User: A glutamate on one of the target's helices lies where a binder strand crosses it, within reach of both charged and greasy side chains. The target is a DUF488 domain-containing protein from Dictyobacteraceae, and the design is a 93-residue minibinder.

Target: MQQPGKVYALGYANPMIDQKLHEAMTDPRCLLIDIRYRPISRWRPEWRKSTLQATWGTRYIHMQPLGNINYHTPELPIQLADPTECIKELAQLLQSGTSLVLLCACKNYDTCHRRTVVNLLNKAVPNLEVIQ

Starting design: MKSSSPVLAVRFKKGKIEEEPSPDLKLSKKSIEIIKKKAREIAKEYGVDDLDMLVFLKDKDGKEIYNLIVVLPSGRLLFYTLSDDKIRRVKVR

Computed backbone of the complex, before any changes:
């Protein structure tokens, strides 16, 4: 009977990121899943792992295995570090009714590894609602 | 559709347990102690100094049934249930 949770596929280079993240996290069941291989930000300290942990506490989870190992070299193809088990675990959360923000840096969804992660989740969770 | 926060968050850090109950906490003191004991056991089993555990109410239909989500430092998750004072592992397919 439980409806699956939703996925909010967000990149913090989006100028609307603060509003979109706030709206998603208004649901207290929603978890912030940081899918960056390195959760760093040179110019925007609010998006560093330590800052996100301080803001969101236990609702923040860094899933390095969903990171793009080629994050520093845009000429290389997207390659997730070790996604298989993490995808199963996120699918379990979604099927239990937990919503997820998938957070990365990039503005453009279509060229970001967060699309790759969403595609894998769509295969694991039928009729998944994805919000950008 | 009543959205529910975790009924308890547990943070195991360097051998110490910190807990963060929901304002609407309904867990018994006994259940909290069982959960805290399990957090210590999991930390020892996986050889980690840190972990988080999130506890959610499952539809209990007259019984206390809770989903426990353990977050390891790697970002990997473990799933358990608590029912009738017993914690059981849930295998992820």
């Amino acid at each position: 009977m439980q409806q699956p949770g939703k996925v909010y596929a967000l990149g913090y280079a989006n100028p609307m990121i603060d509003q979109k993240l706030h709206e998603a996290m208004t649901d207290p069941r929603c978890l912030l899943i940081d899918i960056r291989y390195r959760p760093i930000s040179r110019w925007r300290p609010e998006w560093r792992k330590s800052t996100l942990q301080a803001t969101w506490g236990t609702r923040y989870i860094h899933m390095q295995p969903l990171g793009n190992i080629n994050y520093h070299t845009p000429e290389l193809p997207i390659q997730l570090a070790d996604p298989t088990e993490c995808i199963k675990e996120l699918a379990q959360l979604l099927q239990s009714g937990t919503s997820l923000v998938l957070l990365c840096a990039c503005k453009n969804y279509d060229t970001c590894h967060r699309r790759t992660v969403v595609n894998l989740l769509n295969k694991a969770v039928p009729n998944l609602e994805v919000i950008q | 559709m009543k959205s529910s926060s975790p009924v308890l968050a547990v943070r195991f850090k360097k051998g110490k347990i910190e807990e963060e109950p929901s304002p609407d906490l309904k867990l018994s003191k006994k259940s909290i102690e069982i959960i805290k004991k399990k957090a210590r056991e999991i930390a020892k089993e996986y050889g980690v100094d840190d972990l988080d555990m999130l506890v959610f109410l499952k539809d209990k239909d007259g019984k206390e049934i809770y989903n426990l989500i353990v977050v390891l430092p790697s970002g990997r998750l473990l799933f358990y249930t608590l029912s009738d004072d017993k914690i059981r592992r849930v295998k992820v397919r």

How do the two fit together?

Model: All the structures and outcomes here come from computational models, and none has been checked by experiment. That glutamate is the target's E89. Binder R76 forms a salt bridge with it, L77 makes a backbone hydrogen bond to it, and F79 rests against it. Elsewhere, the binder meets target P28, R29 and T58. Each round is compared with the running best.

User: What does the binder substitution D52N do?

Model: Predicted affinity increases, and this becomes the running best. Position 52, on the third strand, lies against target T58 as either aspartate or asparagine. The contacts therefore don't explain the gain, though a neutral amide may be easier to shield from water than a charged carboxylate.

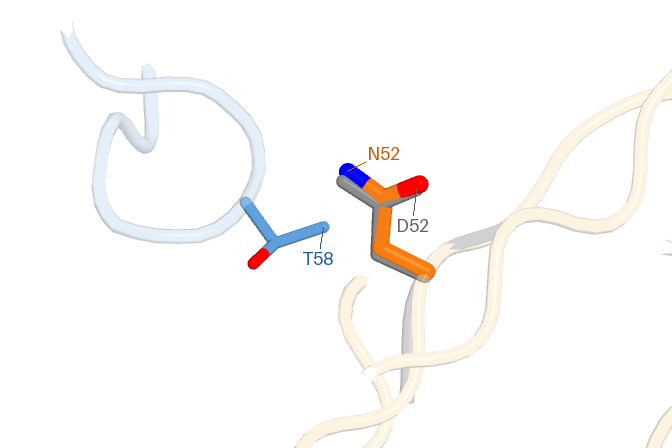
D52N beside target T58, with the old side chain in gray, the new one in orange and the target in blue. Throughout, dashed lines are the polar contacts of just the one model drawn; the text goes by what most predictions agree on, which may be fewer bonds.

User: What about R93Q?

Model: Predicted affinity is essentially unchanged, so the running best stays. The binder's terminal arginine only grazes target K88 and Q92, and glutamine grazes K88 alone. Such marginal contact probably leaves little to gain or lose.

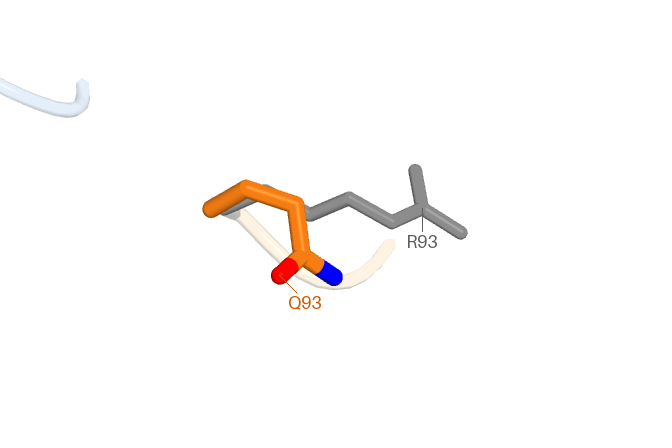
R93Q, with no target residue near enough to draw.

User: And F79S?

Model: Predicted affinity decreases sharply, and the substitution is dropped. On the binder's fifth strand, F79 lies across target E89, Q92 and L93. With serine, the model cannot place the binder reliably. A small hydroxyl side chain presumably cannot replace a ring that covers leucine and the carbon stems of its polar neighbors.

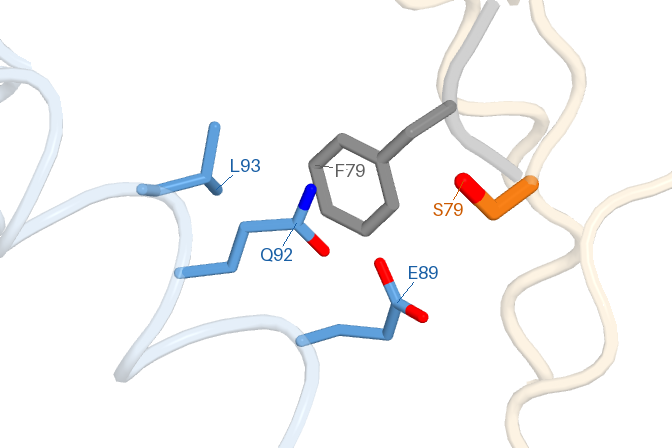
F79S with target E89, Q92 and L93.

User: How does L77R fare?

Model: It brings a large decrease in predicted affinity and is not kept. L77, on the same strand, nestles against target M63, E89 and L93. No dependable binding arrangement emerges with arginine. Although E89 offers an opposite charge, the side chain would probably have to bury its own charge among hydrophobic residues.

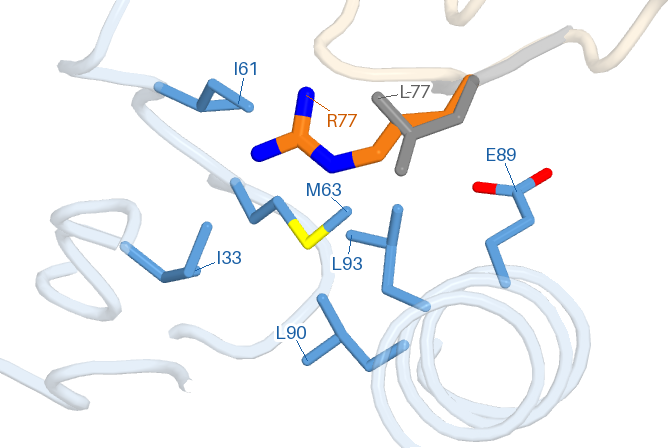
L77R laid onto the earlier design's pose, with target I33, I61, M63, E89, L90 and L93.

User: What happens with L54H?

Model: Predicted affinity decreases steeply, leaving the running best as it is. Leucine on the third strand sits against target L31 and T58, whereas histidine meets I61 with the binder docked differently. The polar, rigid ring may fit poorly in a space that suits an aliphatic side chain.

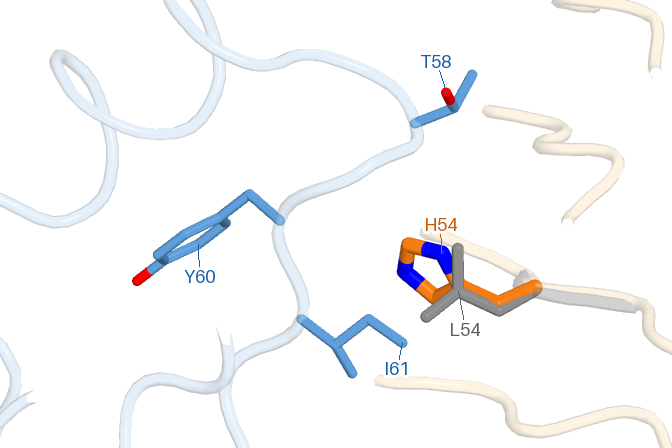
L54H with target T58, Y60 and I61, the old binder laid onto the new pose.

User: What do S4N, M53I, L54I and V71T do together?

Model: Predicted affinity increases, and all four join N52 in the running best. In the N-terminal loop, S4 only brushes target D27, P28 and R29, while N4 settles against R29. Position 53 has no consistent target contact before or after. I54 stays aliphatic but loosens its contact, just skimming L31, T58 and R59. On the fourth strand, T71 keeps valine's branched shape and its contact with I61.

The unchanged binder loop residue E20 also gains contact with target G57 and T58, including a hydrogen bond to the T58 backbone. That may contribute, but no single substitution can be credited.

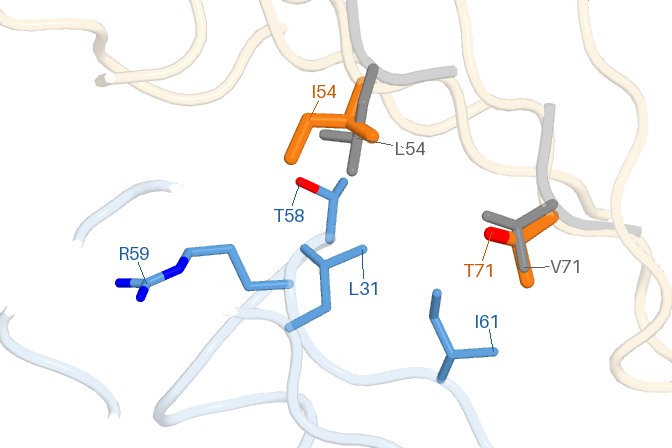
L54I and V71T with target L31, T58, R59 and I61.

User: What does F79R do?

Model: The result is a large decrease in predicted affinity, so F79 stays. The ring's contacts with target E89, Q92 and L93 give way to a complex the model cannot resolve. Arginine is large, so bulk alone seems insufficient; a flat, nonpolar surface probably matters.

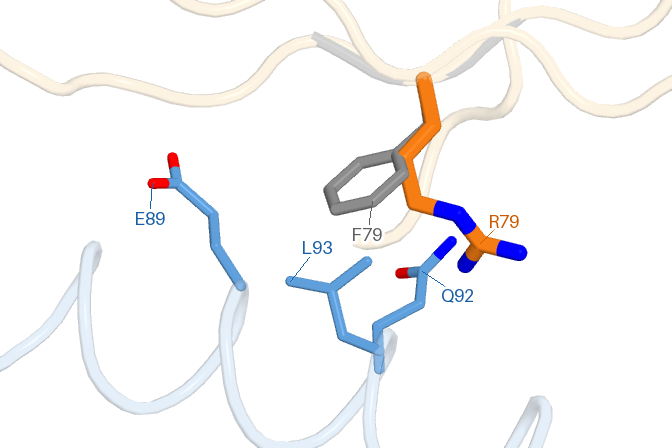
F79R laid onto the earlier design's pose, with target E89, Q92 and L93.

User: How about K58R?

Model: Predicted affinity holds about level, and the running best keeps lysine. This third-strand binder position makes no lasting target contact with either residue, and the substitution preserves its positive charge.

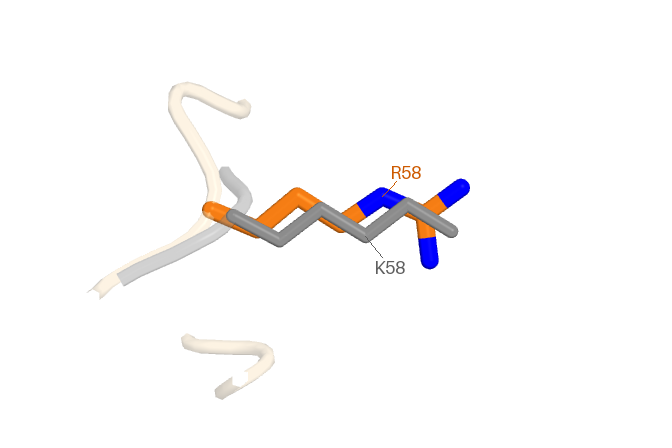
K58R, with no target residue within drawing range.

User: What comes of S3L, R11Q, F56K and L77Q?

Model: Predicted affinity decreases greatly, and the set is discarded. In the running best, S3 has no stable target contact, R11 on the first strand meets T58, and F56 on the third lies against R29. L77 touches I61 as well as M63, E89 and L93. The variant has no trustworthy placement. Glutamine would make a hydrophobic contact polar, and lysine would put a positive charge near R29, but their effects cannot be separated.

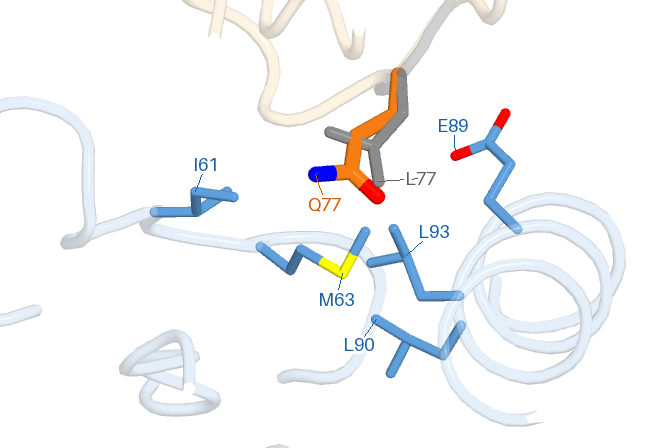
L77Q laid onto the earlier design's pose, with target I61, M63, E89, L90 and L93.

User: And F56L, R76K, F79L and V90I?

Model: Here predicted affinity decreases heavily, and none is carried forward. The substitutions look conservative, yet they alter F56 against target R29, R76 against E85 and E89, and F79 against E89, Q92 and L93. Binder V90, in a loop, only skims Q92. The model finds no convincing complex. Losing both rings and arginine's broad charged group suggests that shape matters as well as chemical class, though no one change is isolated.

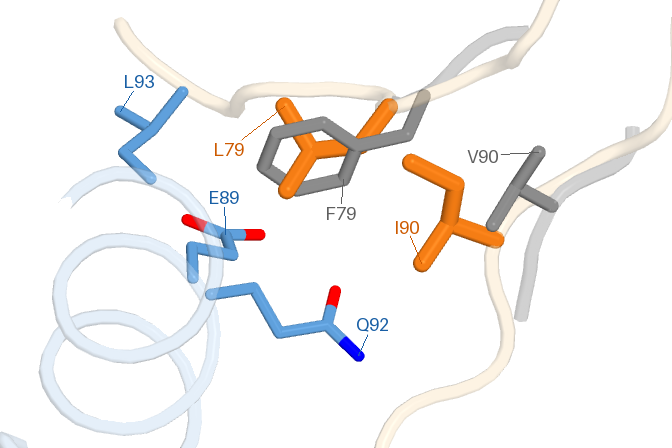
F79L and V90I with target E89, Q92 and L93.

User: What is the effect of R11K, G75D, F79R and V92R?

Model: A large decrease in predicted affinity follows, so the running best stands. The binder docks differently, and K11 only grazes target T58, where R11 rested. G75 lightly touched target I61, H62, M63 and E89; D75 forms a salt bridge with K49 and a hydrogen bond with H62. R79 pairs with E89 and touches E85, but loses the ring's contacts with Q92 and L93. Binder position 92 trades valine's contacts with K88 and E89 for a salt bridge with D82.

These new charge pairs apparently do not make up for the original fit. F79R is harmful even alone, so the other substitutions are hard to judge.

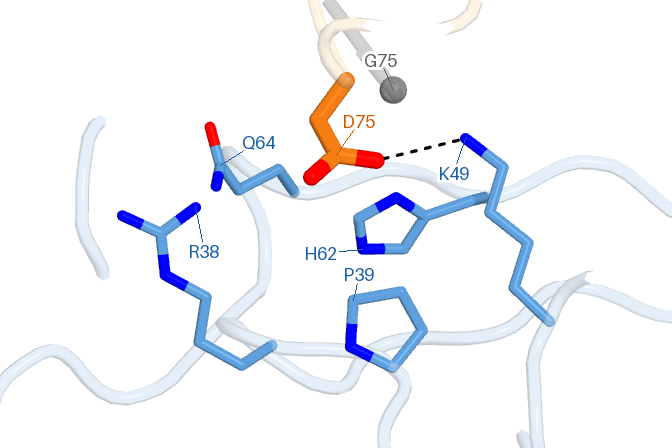
G75D with target R38, P39, K49, H62 and Q64, the old binder laid onto the new pose.

User: What does S83I do?

Model: There is no appreciable change in predicted affinity, and serine stays. Position 83 is on the binder's fifth strand, but neither residue holds a contact with the target, so the added hydrophobic surface seems to have nothing there to cover.

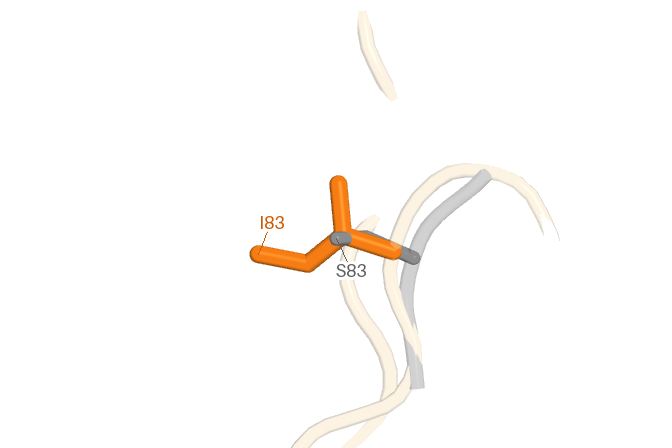
S83I, with no target residue close enough to show.

User: How do S3V, S5H, E20D and R76Y fare?

Model: Predicted affinity decreases sharply, and all four are set aside. S3 has no regular target partner, but S5 lies against P28, E20 hydrogen-bonds to T58 and its backbone, and R76 pairs with E89. The variant's position is too uncertain to read contacts from. Aspartate may be too short to reach T58, and tyrosine cannot form the salt bridge, though either explanation remains an inference.

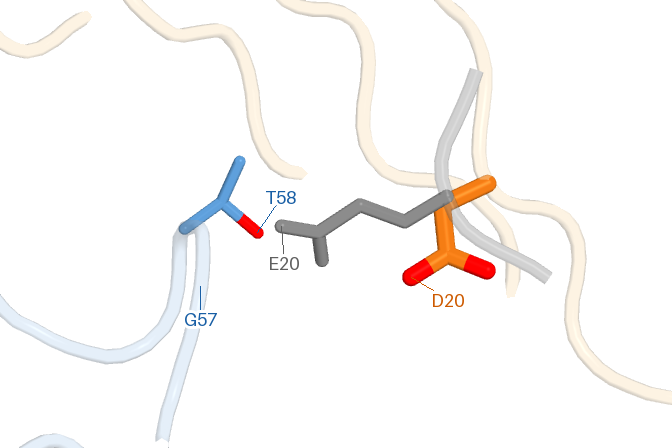
E20D laid onto the earlier design's pose, with target G57 and T58.

User: What about V10L, F56Y, L57K and L77F?

Model: This set causes a steep decrease in predicted affinity and is not retained. Binder V10 and L57 only brush target T58 and R29, respectively, while F56 rests on R29 and L77 fits among I61, M63, E89 and L93. No reliable docking remains. Phenylalanine may crowd leucine's space, or lysine may disturb the binder's sheet, but the cause is unresolved.

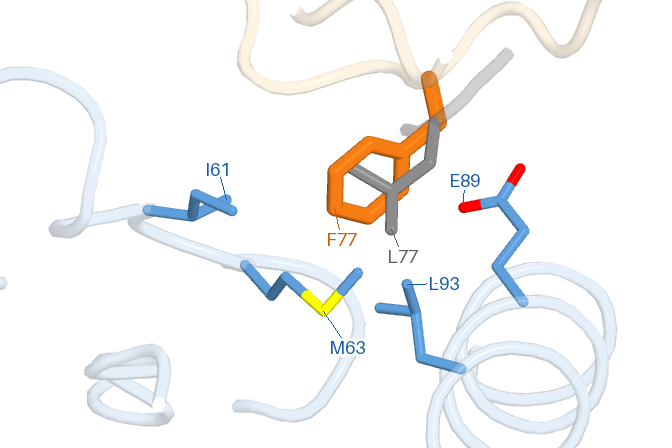
L77F with target I61, M63, E89 and L93.

User: What happens with F79D?

Model: Predicted affinity decreases by a wide margin, so phenylalanine remains. Its contacts with target E89, Q92 and L93 are replaced by no credible arrangement. Aspartate would put a negative charge beside E89 and, like serine and arginine, probably cannot supply the ring's nonpolar cover.

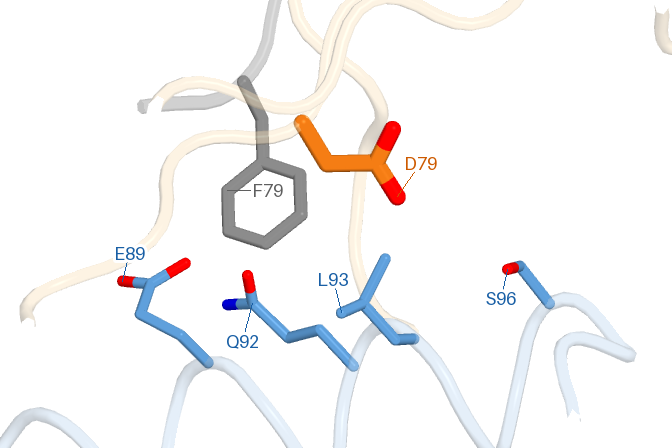
F79D with target E89, Q92, L93 and S96.

User: And R93Q on the current running best?

Model: Again predicted affinity hardly moves, and arginine stays. Both residues only graze target K88 and Q92, consistent with a terminus at the edge of the interface.

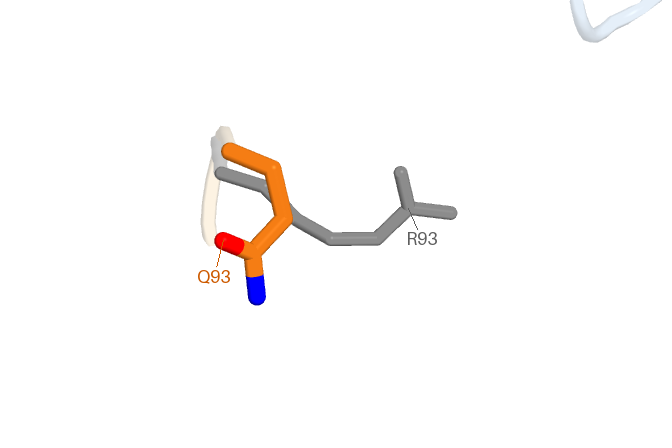
R93Q, with no target residue near enough to appear.

User: Which design is best overall?

Model: The one from round six, which carries S4N, D52N, M53I, L54I and V71T. Its predicted affinity is higher than the starting design's, and its interface is modelled with confidence.

Final design: MKSNSPVLAVRFKKGKIEEEPSPDLKLSKKSIEIIKKKAREIAKEYGVDDLNIIVFLKDKDGKEIYNLIVTLPSGRLLFYTLSDDKIRRVKVR

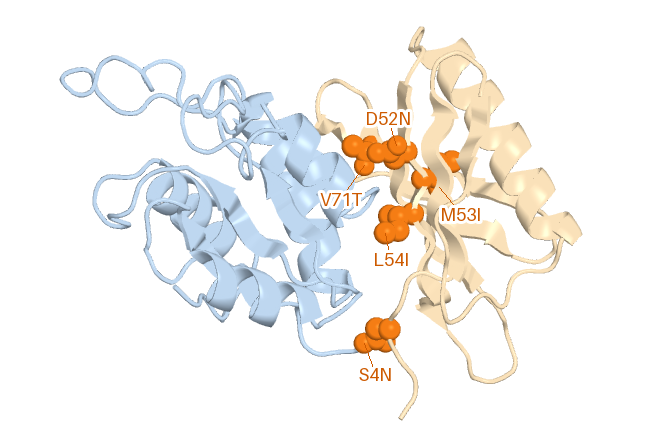
The whole final complex, with the target in pale blue, the binder in pale orange and side chains that differ from the start as orange spheres.

User: What does this target want from a binder?

Model: The predictions most clearly favor hydrophobic side chains around target E89 and L93: phenylalanine at binder position 79, and leucine at 77, which also reaches I61 and M63. Near target T58, they favor neutral asparagine over aspartate at 52, and leucine or isoleucine over histidine at 54.

They also support keeping binder R76 paired with E89, F56 against R29 and E20 hydrogen-bonded to T58, although those positions change only in combinations. Binder positions 58, 83 and 93 tolerate the substitutions tried, without benefit. What the predictions disfavor is a small polar residue at 79, a charge at 77 or 79, and trading the original hydrophobic fit for new salt bridges.